# Side-chain requirements of a minibinder for a DUF722 domain-containing protein

A helical surface that mixes exposed hydrocarbon with charged groups poses a double problem: a binder must cover the nonpolar side chains without leaving the neighbouring charges short of water or partners. Such a site, on a DUF722 domain-containing protein from Lactobacillales, was the target of a 63-residue minibinder. All structures and binding outcomes described here were computed, not measured.

Target sequence: MASKDFKRVEQLLEDYPKLDSEIKKRRLALLYPVREYDENIGGSKSQSNTSLAENFVVTLDQDRRLARLEEQKFIIEEVLKKLHEDDYSVIKLYYFEKPRTLTWDGIAMATRNSRSRCFEVRKTVVEEIGRKLGELD

Starting binder: SPRRRRLLAEQAEKREKILAQVRKMRRQAAQDPDPEGEMAKADEWERAALAKLREIYDRKLAQ

Predicted complex (target, then binder):
Amino acid sequence: MASKDFKRVEQLLEDYPKLDSEIKKRRLALLYPVREYDENIGGSKSQSNTSLAENFVVTLDQDRRLARLEEQKFIIEEVLKKLHEDDYSVIKLYYFEKPRTLTWDGIAMATRNSRSRCFEVRKTVVEEIGRKLGELD
Amino acid sequence: SPRRRRLLAEQAEKREKILAQVRKMRRQAAQDPDPEGEMAKADEWERAALAKLREIYDRKLAQ
């Protein structure tokens, strides 16, 4: 796996705790698409043809972003749910808990793993997520 | 760049969805009691949608 692609998947893992909130925000934007950009939104029957066209395009953009986020969530969760409890704890301590206060030695001690095993867990998880996303051909 | 190619492909895909919607609007306009007026609305809608799409992707490509 290329270093750039590995770091990209690591960023997805670091952002994972916020992913449900981001998905909820995008779903709400699809239900209420025009609150931000049309001065005539206040229930006026004079919503312009231009406004309707612009709303259509904004909705297309938000639908694609939502589908991508849901795909990322599904793939991350499929990989994480197959992990043994100790391996999941390595991922949780390194990626999901902020601020990160443990070194890799500290994570190894807390999860009762060798440092080498913790690196193997990280590599395996990141690479499997990347493979499933199809970003790393 | 791979990011630029991806964004341009997304833009092209969304342009096709806009054009599909315009074709639907034109079919409906042809059946309207005032077909010339409804065709003009479809043309205005098309121009506004394509302009908005370009604005969004020009901004993304500048980042």

In the starting model, the binder's two helices lay against the target from Asn49 to Arg64. Each round made one swap in the best binder so far, termed the reference.

## Round 1: P35A

Binder Pro35, in the second helix, had no stable contact with the target. P35A was predicted to leave binding essentially unchanged and was not retained. Alanine likewise found no partner.

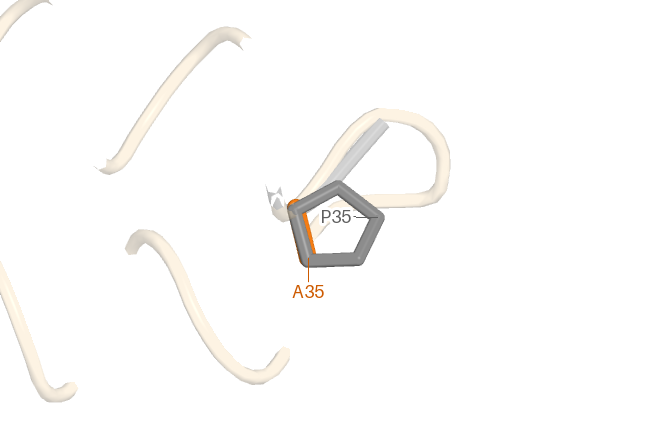
P35A, with the old binder overlaid on the new pose and no target residue near enough to draw; close-ups show old side chains gray, new ones orange and target residues blue. Here and below, any dashes link polar atoms that lie close in one sampled model; a bond that most other predictions lack is treated as absent in the text.

## Round 2: D43S

D43S removed a second-helix charge that made no lasting target contact. The computed effect on binding was negligible, and the reference stood. Serine also stayed clear of the interface.

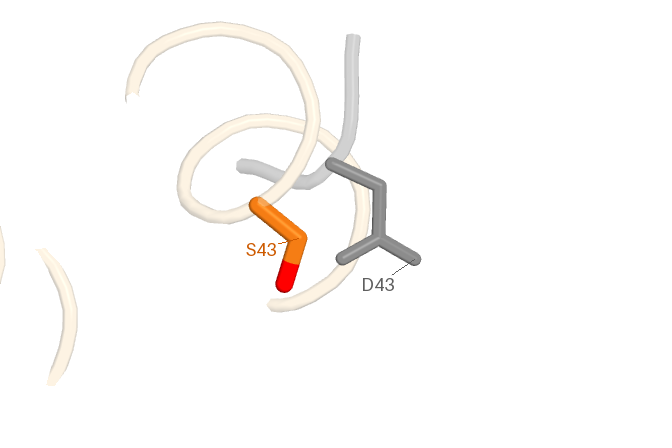
D43S, with no target residue near enough to draw.

## Round 3: W45S

Binder Trp45, in the second helix, rested against target Asn49, Ala53 and Phe56. For predicted binding, W45S was detrimental, and tryptophan stayed. The variant could not be placed reliably on the target, probably because a small hydroxyl side chain cannot cover the surface spanned by an indole ring.

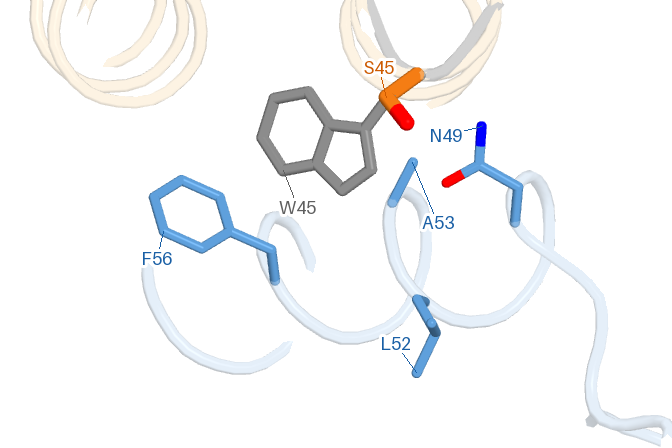
W45S overlaid on the earlier pose, with target Asn49, Leu52, Ala53 and Phe56.

## Round 4: I18Y

Ile18, in the binder's first helix, touched target Phe56 and Val57. The binder bearing I18Y underperformed the reference in the predictions and was set aside. No dependable binding arrangement emerged, suggesting that the longer, polar-tipped ring fitted poorly here.

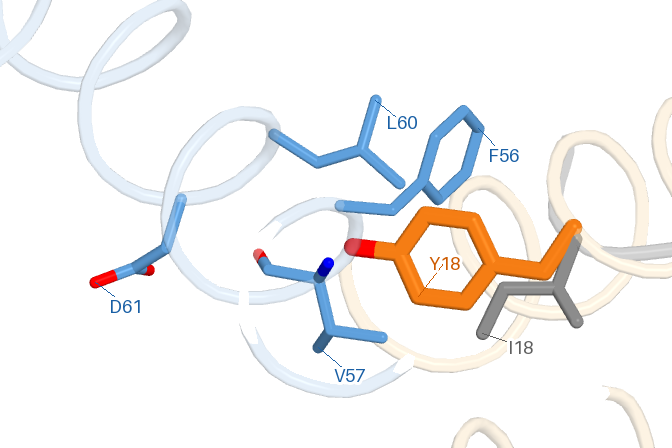
I18Y overlaid on the earlier pose, with target Phe56, Val57, Leu60 and Asp61.

## Round 5: Q21I

Binder Gln21, in the first helix, lay against target Phe56. For the Q21I variant, predicted affinity rose, and it became the reference. Isoleucine met the same ring, plausibly suiting it better than a polar amide had.

Elsewhere, binder Pro2 reached target Glu135 and Leu136, and binder Arg3 approached the similarly charged target Arg8. Binder Lys17 lost contact with target Leu60, as did binder Ile18 with target Phe56 and Val57, so the effect may not have been purely local.

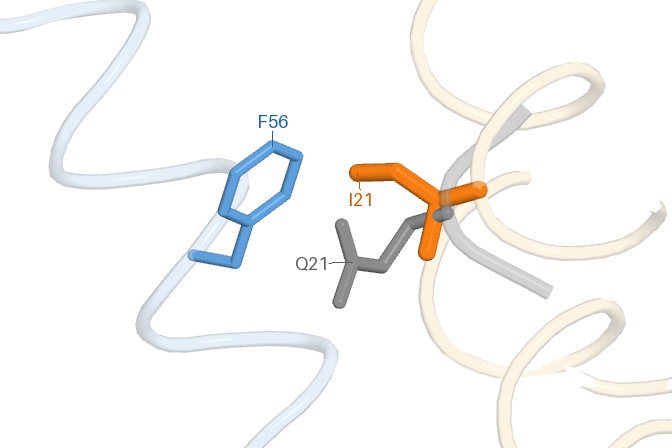
Q21I beside target Phe56.

## Round 6: I21V

I21V shortened the binder side chain facing target Phe56. The modelled outcome was a decline in binding, and isoleucine was kept. Valine touched target Leu31 as well as Phe56, but the binder shifted, losing its Pro2 contacts. Its Arg6 met target Leu136, while its Glu13 and Lys17 approached like charges at target Glu70 and Arg27. Valine may have been too short to hold the earlier arrangement.

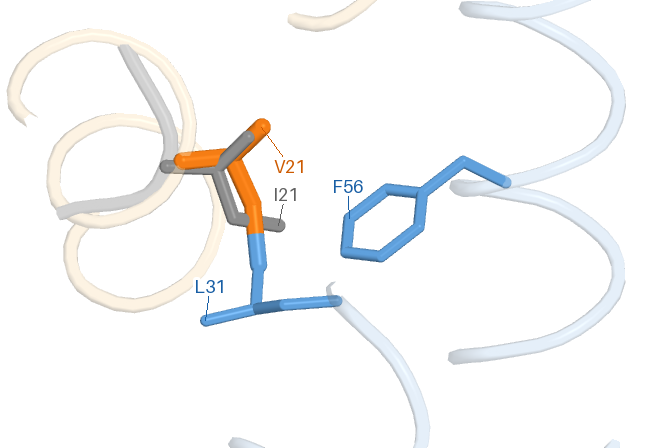
I21V with target Leu31 and Phe56, the old binder overlaid on the new pose.

## Round 7: E10L

Binder Glu10, in the first helix, lay along target Arg64 and formed a salt bridge with it. E10L was predicted to weaken binding and was dropped. The binder moved, placing Leu10 against target Glu70 and releasing Pro2. New contacts, including a bridge from binder Glu13 to target Arg27, apparently did not make up for losing the charge pair with Arg64.

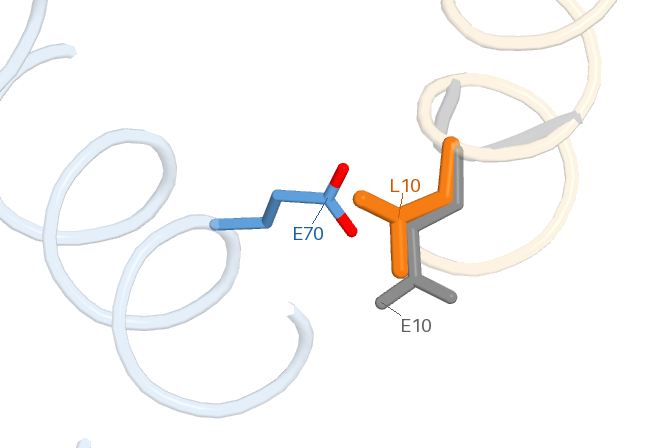
E10L with target Glu70, the old binder overlaid on the new pose.

## Round 8: K14L

Binder Lys14, in the first helix, had initially paired with target Asp61, but in the reference it simply leaned on target Leu60 and Arg64. K14L was strongly favorable for computed binding and joined Q21I in the new reference.

Leucine only grazed Leu60, while binder Lys17 and Ile18 regained target Leu60 and Val57, respectively. Its own contact hardly explained so large a gain. Removing an unpaired positive charge near Arg64 may have let the helix settle better.

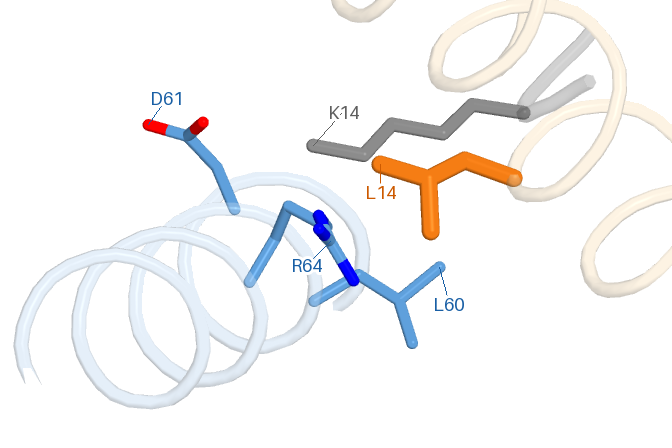
K14L with target Leu60, Asp61 and Arg64.

## Round 9: K52D

Binder Lys52, in the second helix, extended over target Glu54 and Val57. For predicted binding, K52D was severely detrimental, and lysine remained. The variant's placement became uncertain. Aspartate probably lacked the reach to cover Val57 and brought a repelling charge near Glu54.

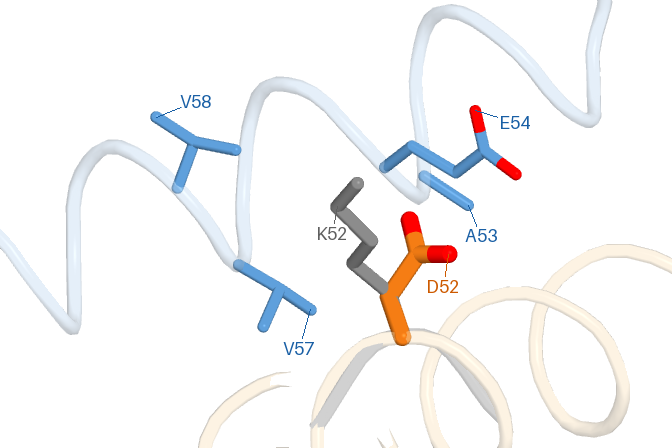
K52D overlaid on the earlier pose, with target Ala53, Glu54, Val57 and Val58.

## Round 10: R6D

Binder Arg6, early in the first helix, formed a salt bridge with target Glu135 and touched target Arg68 despite their shared charge. The binder bearing R6D fell far short of the reference in the predictions and was discarded. Aspartate paired with target Arg8 but sat near target Asp137, and binder Pro2 lost target Leu136 and Asp137. Disruption at this acidic loop seemingly outweighed both the new bridge and added contacts from binder Leu14 to target Leu60 and Arg64.

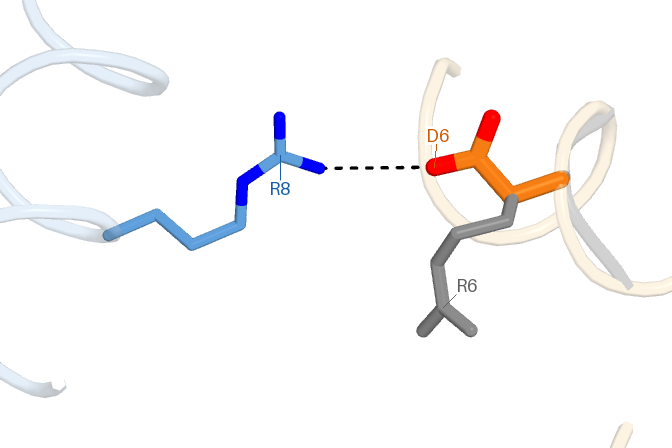
R6D with target Arg8, the old binder overlaid on the new pose.

## Round 11: Q63E

The binder's terminal Gln63 hydrogen-bonded through its backbone to target Lys4 and Arg8. For the Q63E variant, expected affinity stayed about level, leaving the reference unchanged. Glutamate kept those bonds, consistent with an interaction that depended little on the side chain.

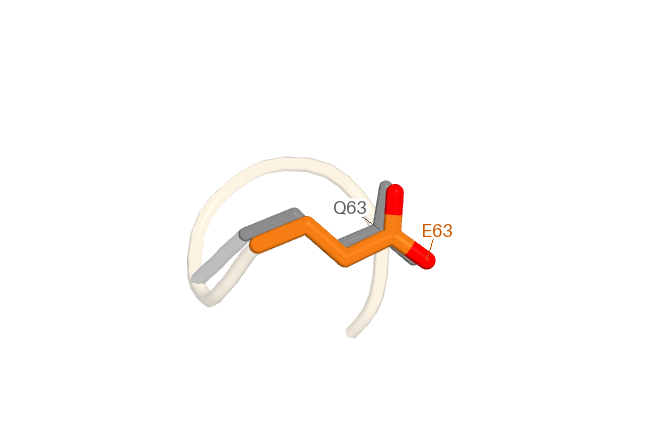
Q63E, with no target residue near enough to draw.

## Round 12: W45Q

W45Q replaced the binder ring covering target Asn49, Ala53 and Phe56. The computed outcome was a steep decline in binding, and the swap was rejected. As with serine, no trustworthy placement was found. Both results suggested that this patch needed a broad, largely nonpolar partner.

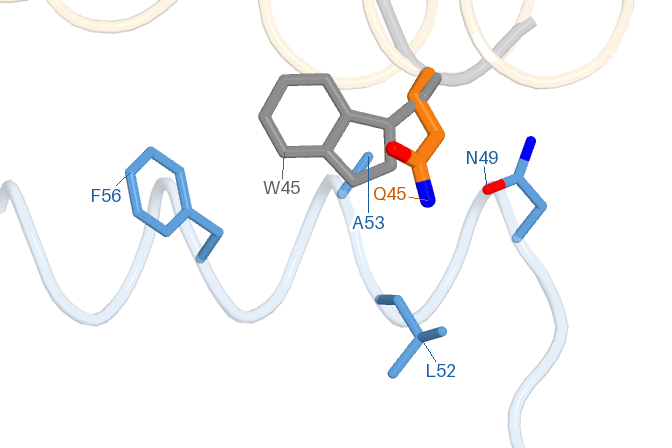
W45Q overlaid on the earlier pose, with target Asn49, Leu52, Ala53 and Phe56.

## Round 13: G37S

Binder Gly37, in the second helix, had no persistent target partner. G37S was predicted to leave binding much as it was and was not adopted. Serine added no stable contact.

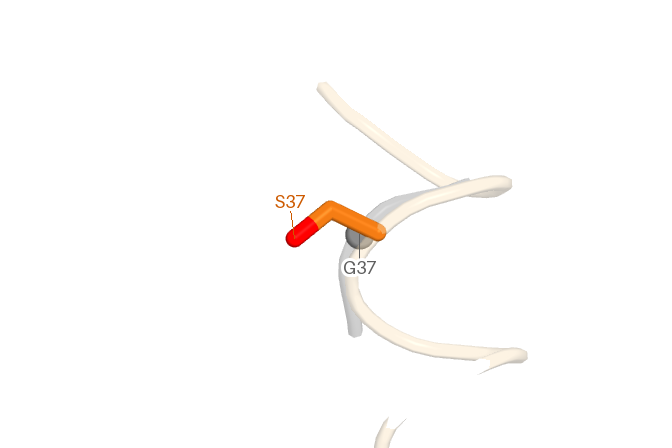
G37S, with no target residue near enough to draw.

## Round 14: I21W

I21W enlarged the binder residue resting on target Phe56. The swap had no appreciable effect on modelled binding, so isoleucine stayed. Tryptophan kept the Phe56 contact, and binder Leu14 settled against target Leu60. The position apparently accepted extra nonpolar bulk without profiting from it.

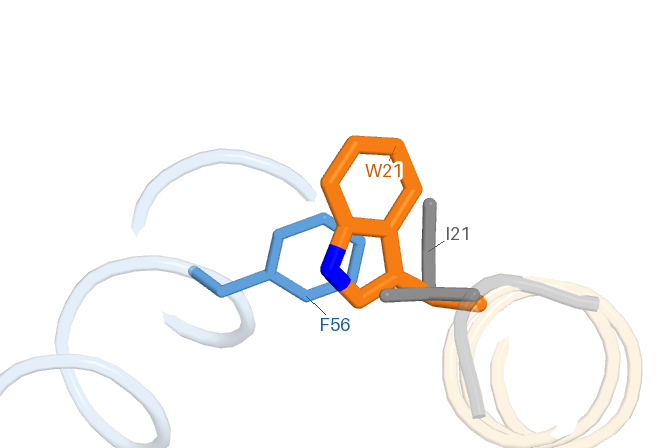
I21W beside target Phe56.

## Round 15: E10D

E10D shortened the binder's acidic partner for target Arg64. For predicted binding it was detrimental, and glutamate was retained. Aspartate preserved the salt bridge, but binder Arg3 lost a backbone hydrogen bond to target Gly134, and binder Lys17 left target Leu60. Keeping the bridge with a shorter side chain may have strained contacts elsewhere.

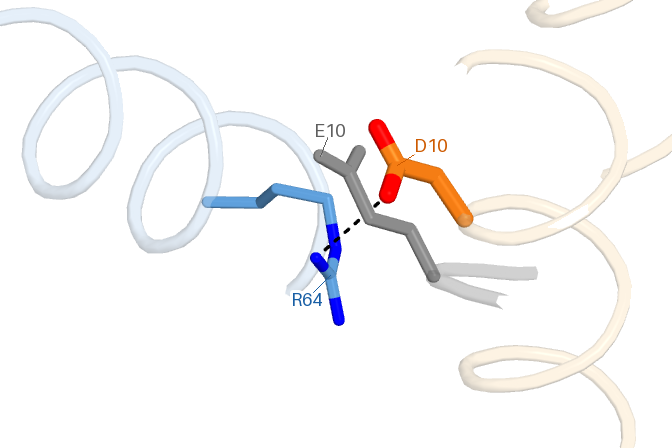
E10D beside target Arg64.

## Round 16: R6A

R6A truncated the binder arginine that engaged target Glu135 and Arg68. Predicted affinity fell sharply, and the reference stood. Alanine made no stable contact, and binder Pro2 again lost target Leu136 and Asp137. Since a neutral replacement was also costly, the aspartate result probably reflected the loss of arginine and not merely repulsion.

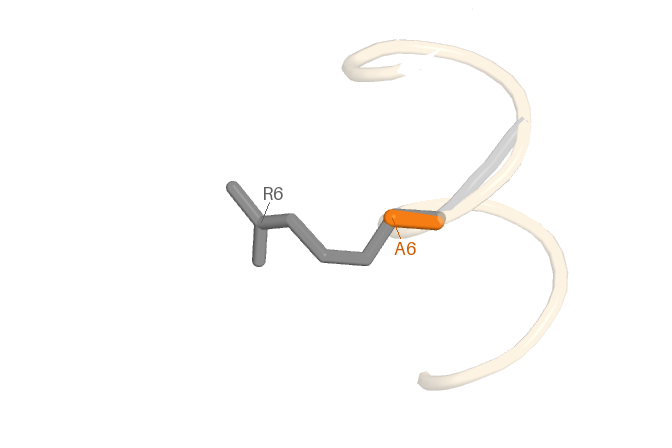
R6A, with the old binder overlaid on the new pose and no target residue near enough to draw.

## The resulting design and what the target favored

The best design carried Q21I+K14L. Its interface was modelled with confidence, and its predicted binding far surpassed that of the starting binder.

Final binder: SPRRRRLLAEQAELREKILAIVRKMRRQAAQDPDPEGEMAKADEWERAALAKLREIYDRKLAQ

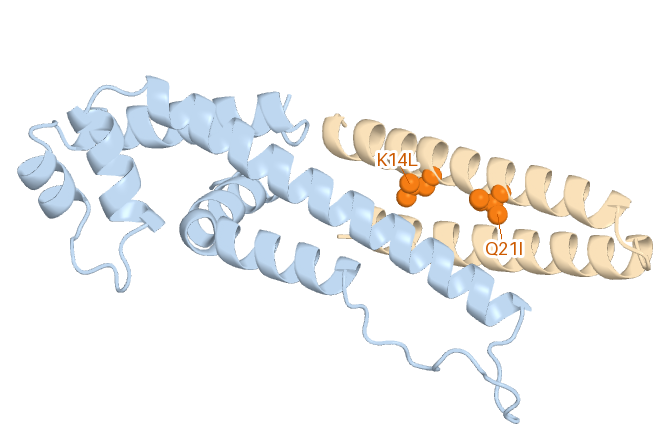
The final complex, with the target pale blue, the binder pale orange and the Q21I+K14L side chains as orange spheres.

The predictions favored nonpolar cover for the target helix. Binder Trp45 spanned target Asn49, Ala53 and Phe56, and binder Ile18 met target Val57. Binder position 21, facing Phe56, did best with a hydrophobic side chain larger than valine, and position 14 preferred leucine to lysine.

Around this patch, the predictions favored long charged side chains on the binder: Arg6 for target Glu135, Glu10 for target Arg64, and Lys52 across target Glu54 and Val57. They argued against shortening these residues or removing or reversing their charges, against smaller polar residues at binder position 45, and against tyrosine at 18. The swaps tried at binder positions 35, 37, 43 and 63 made little difference.